Q: The target is L-rhamnose mutarotase from Bacillales: MSTTRTIGFKIAKLYPDQVKHYEQLHNEIPELNKKYMQEAGIISLRIFRDGVGLFMVVEADSMFEAPERFVDPVVEERWQQLTGACFSEMWVDANEIYAFTRRED

The starting minibinder is: DPEAIRRRVRELIQRSIRQAYRRYRNGEGTYEELSRRAVRRFRRELRRRFGRAGFSDAEERAYIRAFRREIFISFMM

Computed backbone of the complex, before any changes:
Amino acid sequence: MSTTRTIGFKIAKLYPDQVKHYEQLHNEIPELNKKYMQEAGIISLRIFRDGVGLFMVVEADSMFEAPERFVDPVVEERWQQLTGACFSEMWVDANEIYAFTRRED
Amino acid sequence: DPEAIRRRVRELIQRSIRQAYRRYRNGEGTYEELSRRAVRRFRRELRRRFGRAGFSDAEERAYIRAFRREIFISFMM
Repeated sequence: MSTTRTIGFKIAKLYPDQVKHYEQLHNEIPELNKKYMQEAGIISLRIFRDGVGLFMVVEADSMFEAPERFVDPVVEERWQQLTGACFSEMWVDANEIYAFTRRED
Repeated sequence: DPEAIRRRVRELIQRSIRQAYRRYRNGEGTYEELSRRAVRRFRRELRRRFGRAGFSDAEERAYIRAFRREIFISFMM
């Protein structure tokens, strides 16, 4: 069975005094932002933290066609103001060097 | 070499996202304005660097879809 799912891995870093703030914002993430994730073709997104390091795993539908204007400007601007100041290093891709997937008959 | 092309496109995506994110973080425009500009610039660079010999129209559209998703993730997460 063929799939259009893609897997990505991203790394970022937070300022030390912004760690709790960043986590709290995501614990209270607006429902509208969750809707926007789905509209971007995201199947699942997880963010892990160790110290100041952030690690994101994203599964997405590579064939999904997102609308050009799918983010409410007011919601987006407020979210960016609150989260944008937290990063000492923005999200960047990491290379996948190994993958194992169990086969099913 | 198709694999080398894909690798170069991914590198272009990363550089383009970094540039667009910096402008967005600095408040130089809305998500819509900056994403539209970034997509337009990215499409122009794709065509300039890889042209007709690099990939089909369908492949270009797929790269644009990927680029838009990367903008969303970088700007909103």

All structures and outcomes here are computed rather than measured, so real binding may differ.

Round 1 makes R36Y and E70Q. Binder Arg36 sits near the target's like-charged Arg69, while Glu70 forms a salt bridge with target Lys10, close to Asp93. Is this likely to strengthen predicted binding?

A: No, it is probably neutral, and the start remains the running best. Tyr36 has no steady contact, and Gln70 hydrogen-bonds to target Lys10. Relief from repulsion may offset the lost salt bridge.

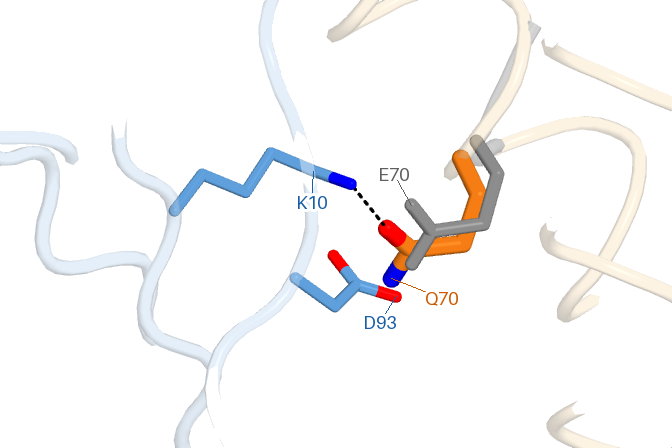
E70Q beside target Lys10 and Asp93, with the old side chain gray, the new one orange and target residues blue. Throughout, dashed lines are the polar contacts of just the one model drawn; the description keeps to bonds found in a majority of the models.

Q: Round 2 makes Q14Y and R69T. Binder Gln14 hydrogen-bonds to target Asp93; binder Arg69 touches target Ala60 and bonds to the Asp61 backbone. Which direction does predicted binding move?

A: Downward, so neither stays. Tyr14 keeps the Asp93 bond, while Thr69 bonds to the target's Ala40 backbone instead. Threonine may cover too little of this nonpolar patch.

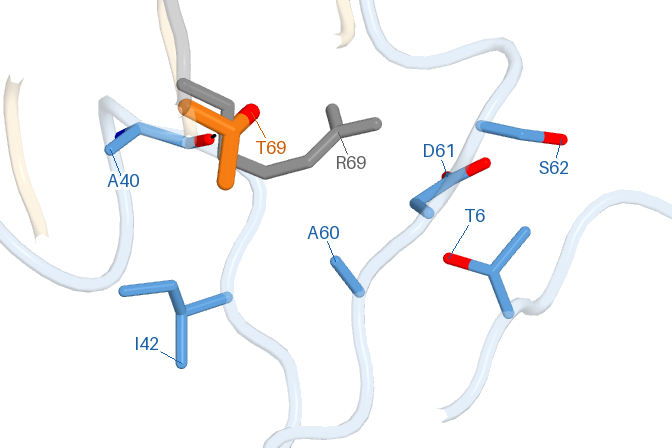
R69T with target Ala40, Ile42, Ala60 and Asp61.

Q: Round 3 makes Y21W and M76T. Binder Tyr21 rests on target Met90, and Met76 on target Trp79. Is this variant predicted to retain less affinity than the running best?

A: No, it is predicted to hold more, and both carry forward. Trp21 spreads across target Gly84, Phe87 and Met90. Thr76 keeps a backbone bond to Trp79 and adds a hydrogen bond to Gln80. Either the broader ring or the new hydroxyl could be responsible.

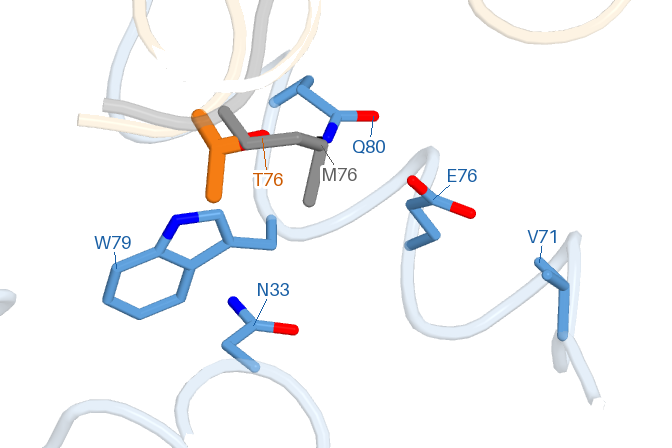
M76T with target Glu76, Trp79 and Gln80.

Q: Round 4 makes Y24R and F75D. Binder Tyr24 contacts target Glu77, Gln80 and Gln81; Phe75 grazes Gln80 and Thr83. Is this likely to strengthen modelled binding?

A: No, it probably weakens it, and both are dropped. Arg24 gains a salt bridge with target Glu77, but Asp75 lands near Glu76, where repulsion may outweigh that gain.

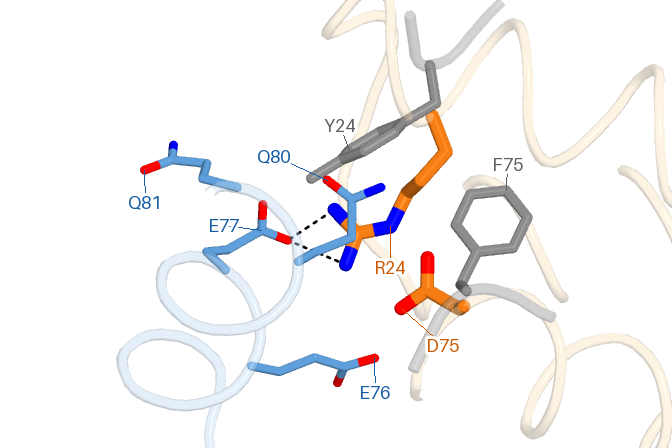
Y24R and F75D with target Glu76, Glu77 and Gln80.

Q: Round 5 makes Y31D and T76L. Binder Tyr31 lies against target Glu76 and Gln80, and Thr76 bonds to Trp79 and Gln80. Which way is binding expected to move?

A: Sharply downward, so the running best stands. Asp31 faces target Glu76 and Glu77, while Leu76 touches Glu76 and Trp79 but loses the Gln80 bond. This acidic helix plausibly disfavors both added negative charge and the loss of a polar partner.

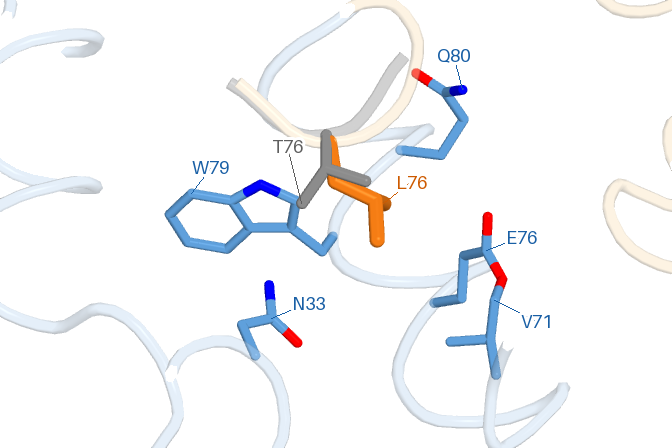
T76L with target Glu76, Trp79 and Gln80.

Q: Round 6 makes Q14N, I17L and F75Y. Binder Gln14 bonds to target Asp93, Ile17 brushes Met90, and Phe75 brushes Gln80 and Thr83. Does the variant retain less predicted affinity?

A: Yes, far less is predicted, and none stays. Asn14 touches target Asp93 but seems too short for the hydrogen bond. Leu17 has no steady partner, and Tyr75 settles against Gln80. These modest shifts hardly explain so large a drop.

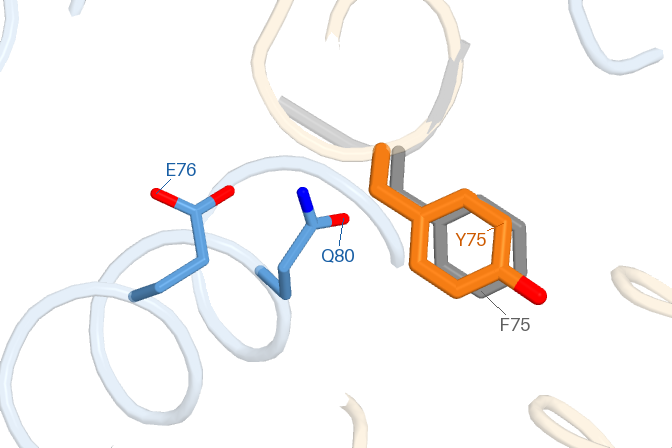
F75Y with target Glu76 and Gln80.

Q: Round 7 makes R65M and F75I. Binder Arg65 pairs with target Glu65 and bonds to the Ser62 and Phe64 backbones; Phe75 only skims the target. Is this predicted to strengthen binding?

A: No, it is predicted to weaken it greatly, and both are discarded. Met65 merely touches target Ala66, and Ile75 meets Gln80. Methionine lacks arginine's charge and hydrogen-bond donors, which this target loop appears to favor.

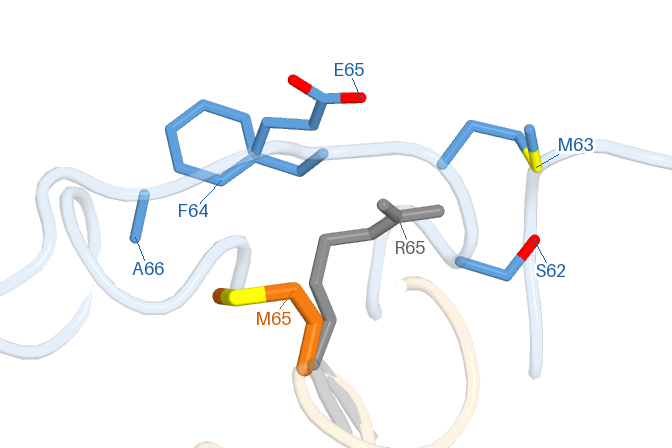
R65M with target Ser62, Phe64, Glu65 and Ala66.

Q: Round 8 makes R69W and S74I. Binder Arg69 now lies on target Ala40, Ile42 and Ala60, while Ser74 grazes Met90 and Trp91. Where does predicted binding go?

A: Downward, so neither is kept. Trp69 touches target Val58 and Ala60, and Ile74 reaches Lys10 and Trp91. Binder Ile73 loses contact with target Val58, suggesting that the added bulk disturbs its neighbor.

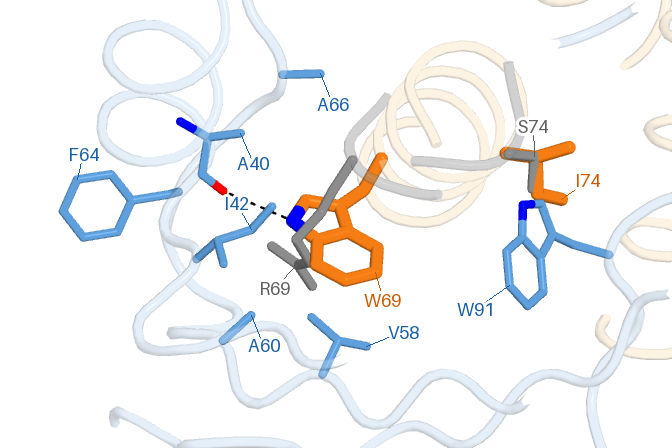
R69W and S74I with target Ala40, Val58, Ala60 and Trp91.

Q: Round 9 makes R69L and M77S. Binder Arg69 has those same partners, and Met77 nestles among target Ile29, Met37, Leu45, Ile47 and Met56. Is less affinity expected?

A: No, more is expected, and both join the running best. Leu69 rests on target Ala40, perhaps suiting that patch better than threonine or tryptophan. Ser77 keeps backbone bonds to target Tyr22 and His26 and touches Trp91. The contacts do not explain why giving up methionine's extensive packing is tolerated.

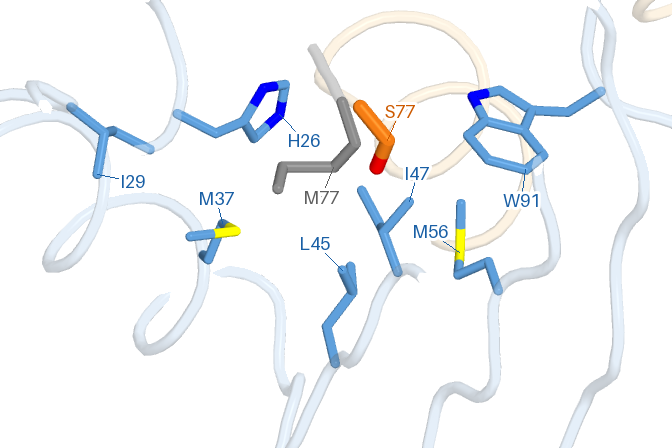
M77S with target His26, Met37, Leu45, Met56 and Trp91.

Q: Round 10 makes Y24H, L34I and S74V. Binder Tyr24 bonds to target Glu77, Leu34 has no steady partner, and Ser74 brushes Lys10, Met90 and Trp91. Is this likely to strengthen computed binding?

A: Yes, likely, and all three carry forward. His24 hydrogen-bonds to both target Glu77 and Gln81, Val74 fits against Lys10 and Trp91, and Ile34 stays off the interface. The extra bond may help, as may valine's compact packing, though isoleucine reached the same partners in a losing variant.

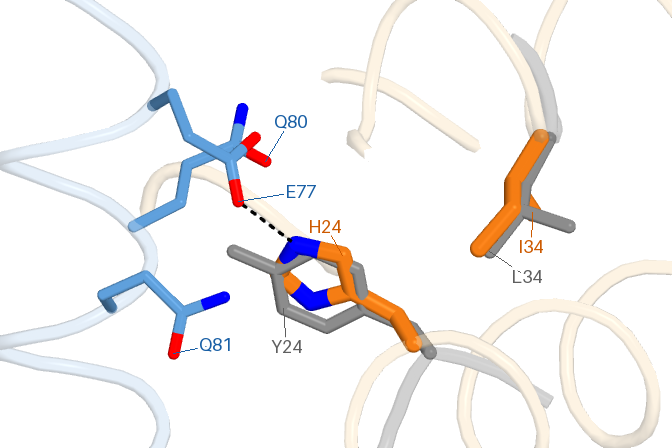
Y24H and L34I with target Glu77, Gln80 and Gln81.

Q: Round 11 makes R10Q, R65N and F75Q. Binder Arg10 and Arg65 form salt bridges with target Asp93 and Glu65, respectively, and Phe75 leans on Gln80. Which direction does modelled binding move?

A: Downward, and all are dropped. Gln10 loses steady contact, Asn65 bonds to the target's Phe64 backbone, and Gln75 to the Glu76 backbone. These neutral bonds probably cannot make up for the salt bridges.

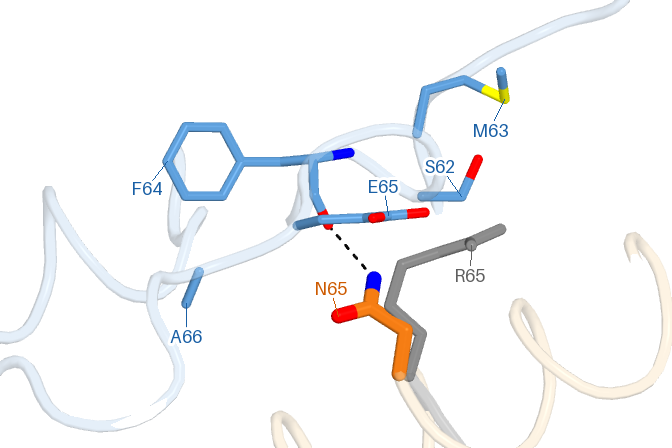
R65N with target Ser62, Phe64 and Glu65.

Q: Round 12 makes E70S, V74H and F75A. Binder Glu70 pairs with target Lys10, Val74 touches Lys10 and Trp91, and Phe75 touches Gln80. Does the variant retain less computed affinity?

A: Yes, much less is computed, so none stays. Ser70 hydrogen-bonds to target Lys10, His74 wedges against Lys10, Met90 and Trp91, and Ala75 touches Glu76. Binder Trp21 loses target Gly84 and Phe87, perhaps displaced by the histidine.

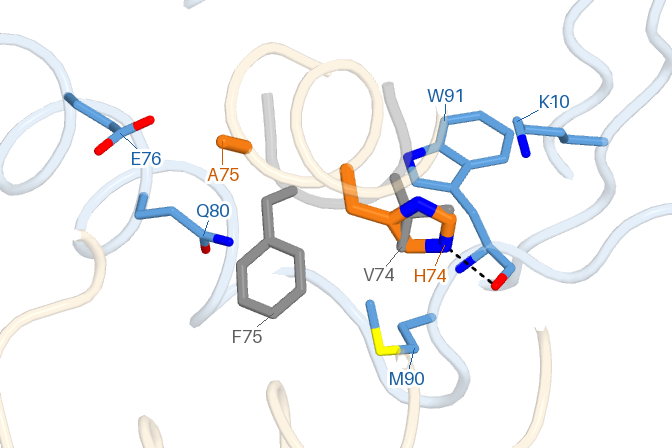
V74H and F75A with target Lys10, Glu76, Met90 and Trp91.

Q: Round 13 makes R10A, R68Y and F72L. Binder Arg10 pairs with target Asp93, Arg68 bonds to the Ala66 and Pro67 backbones, and Phe72 sits among Tyr36, Met37, Ala40, Ile42, Phe70 and Glu76. Is this expected to strengthen binding?

A: No, it probably weakens it, and the running best stands. Ala10 loses the salt bridge, and Tyr68 trades backbone bonds for packing on target Glu68, Arg69 and Phe70. Leu72 reaches only Tyr36, Met37 and Val71, and may underfill the pocket.

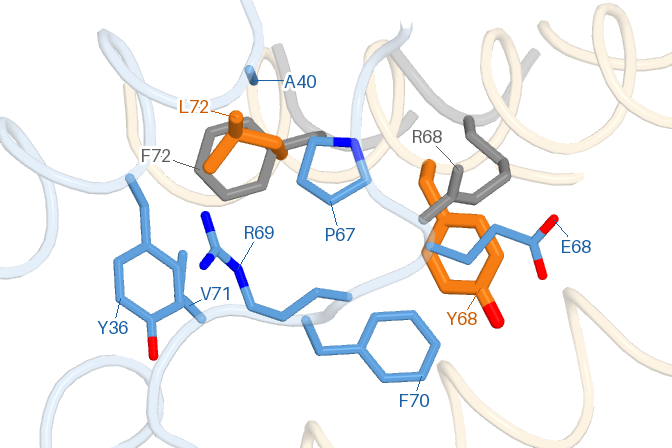
F72L and R68Y with target Tyr36, Ala40, Glu68, Phe70 and Val71.

Q: Round 14 makes W21F, R25Q and E70D. Binder Trp21 covers target Gly84, Phe87 and Met90, Arg25 touches Gly84, and Glu70 pairs with Lys10. Which way does predicted binding move?

A: Downward, so none is kept. Asp70 preserves the salt bridge, but Phe21 misses target Phe87 and Gln25 only skims Gly84 and Ala85. Thinner coverage there is a plausible cause.

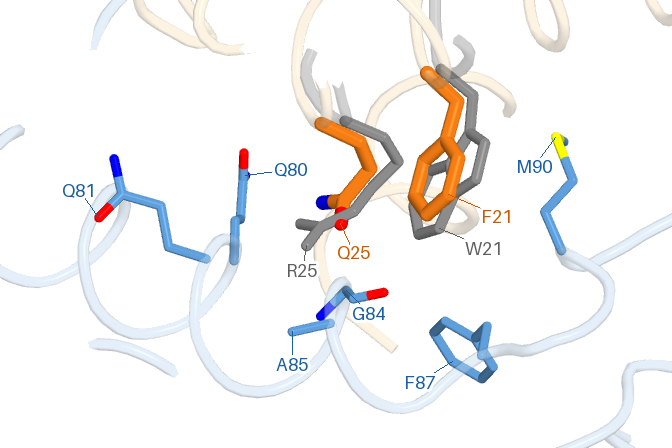
W21F and R25Q with target Gly84, Ala85, Phe87 and Met90.

Q: Round 15 makes Q14Y, H24Y and I73S. Binder Gln14 bonds to target Asp93, His24 bonds to Glu77 and Gln81, and Ile73 lies against Lys10, Ile42, Met56 and Val58. Is less affinity predicted?

A: Yes, far less is predicted, and all are discarded. Tyr14 touches target Val92 and Asp93 without a hydrogen bond, and Tyr24 loses Gln81. Ser73 scarcely reaches the hydrophobic patch, probably the costliest change, though it is not isolated.

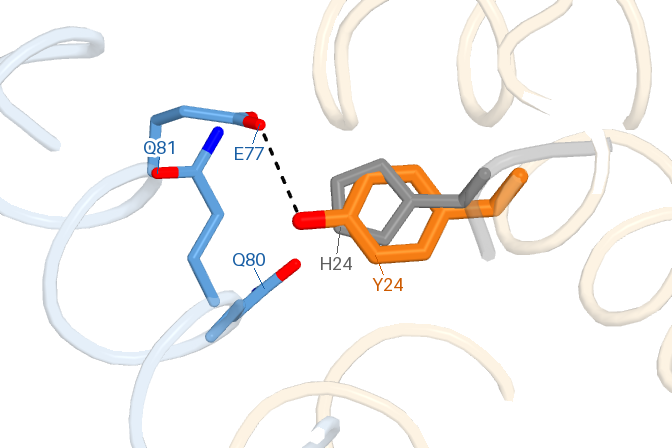
H24Y with target Glu77, Gln80 and Gln81.

Q: Round 16 makes Q14Y and T76V. Binder Gln14 bonds to target Asp93, and Thr76 now bonds to target Glu76 and, through its backbone, Trp79. Is this predicted to strengthen binding?

A: No, it is expected to weaken it greatly, and neither stays. Tyr14 keeps the Asp93 bond here. Val76 touches target Met37 and keeps the backbone bond but loses the one to Glu76. Valine is nearly threonine's shape, so the missing hydroxyl is a suspect, although Tyr14 may share the blame.

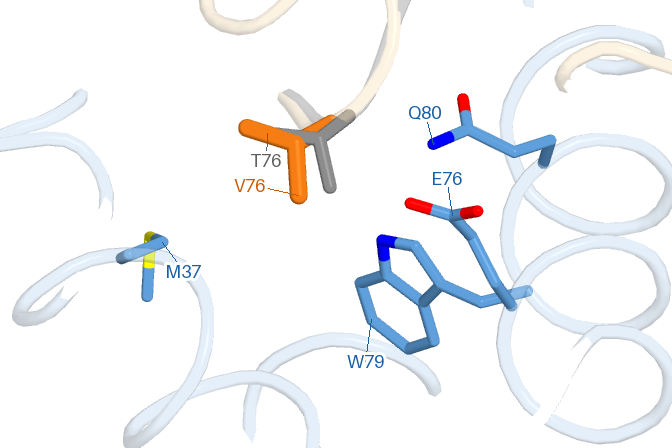
T76V with target Met37, Glu76 and Trp79.

Q: Which design is best overall?

A: The round 10 design, predicted to bind far better than the start, carries Y21W, Y24H, L34I, R69L, M76T, S74V and M77S: DPEAIRRRVRELIQRSIRQAWRRHRNGEGTYEEISRRAVRRFRRELRRRFGRAGFSDAEERAYIRAFRLEIFIVFTS

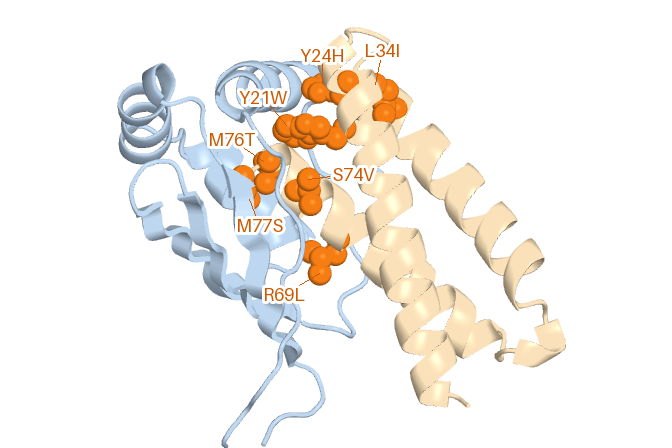
The final complex, with the target pale blue, the binder pale orange and side chains that differ from the start as orange spheres.

Q: What does this target want from a binder?

A: Since replacements came in groups, individual preferences are inferences. The predictions favor a hydrophobic center, with binder Phe72 and Ile73 against target Tyr36, Met37, Ile42, Met56 and Val58, flanked by modestly sized Leu69 and Val74. They also favor a broad ring at binder position 21 over target Phe87 and Met90.

Around that center, they favor hydrogen bonds from binder His24, Thr76 and Gln14 to target Glu77, Glu76 and Asp93, respectively, and from the end of the binder's backbone to target Tyr22 and His26. Binder Arg10 and Arg65 suit target Asp93 and Glu65.

The predictions argue against acidic side chains facing target Glu76 and Glu77. In the binder, they disfavor shrinking 72 or 73, bulky rings at 69 or 74, nonpolar side chains at 76 and removing those arginines. Every variant that replaces binder Phe75 also fares worse.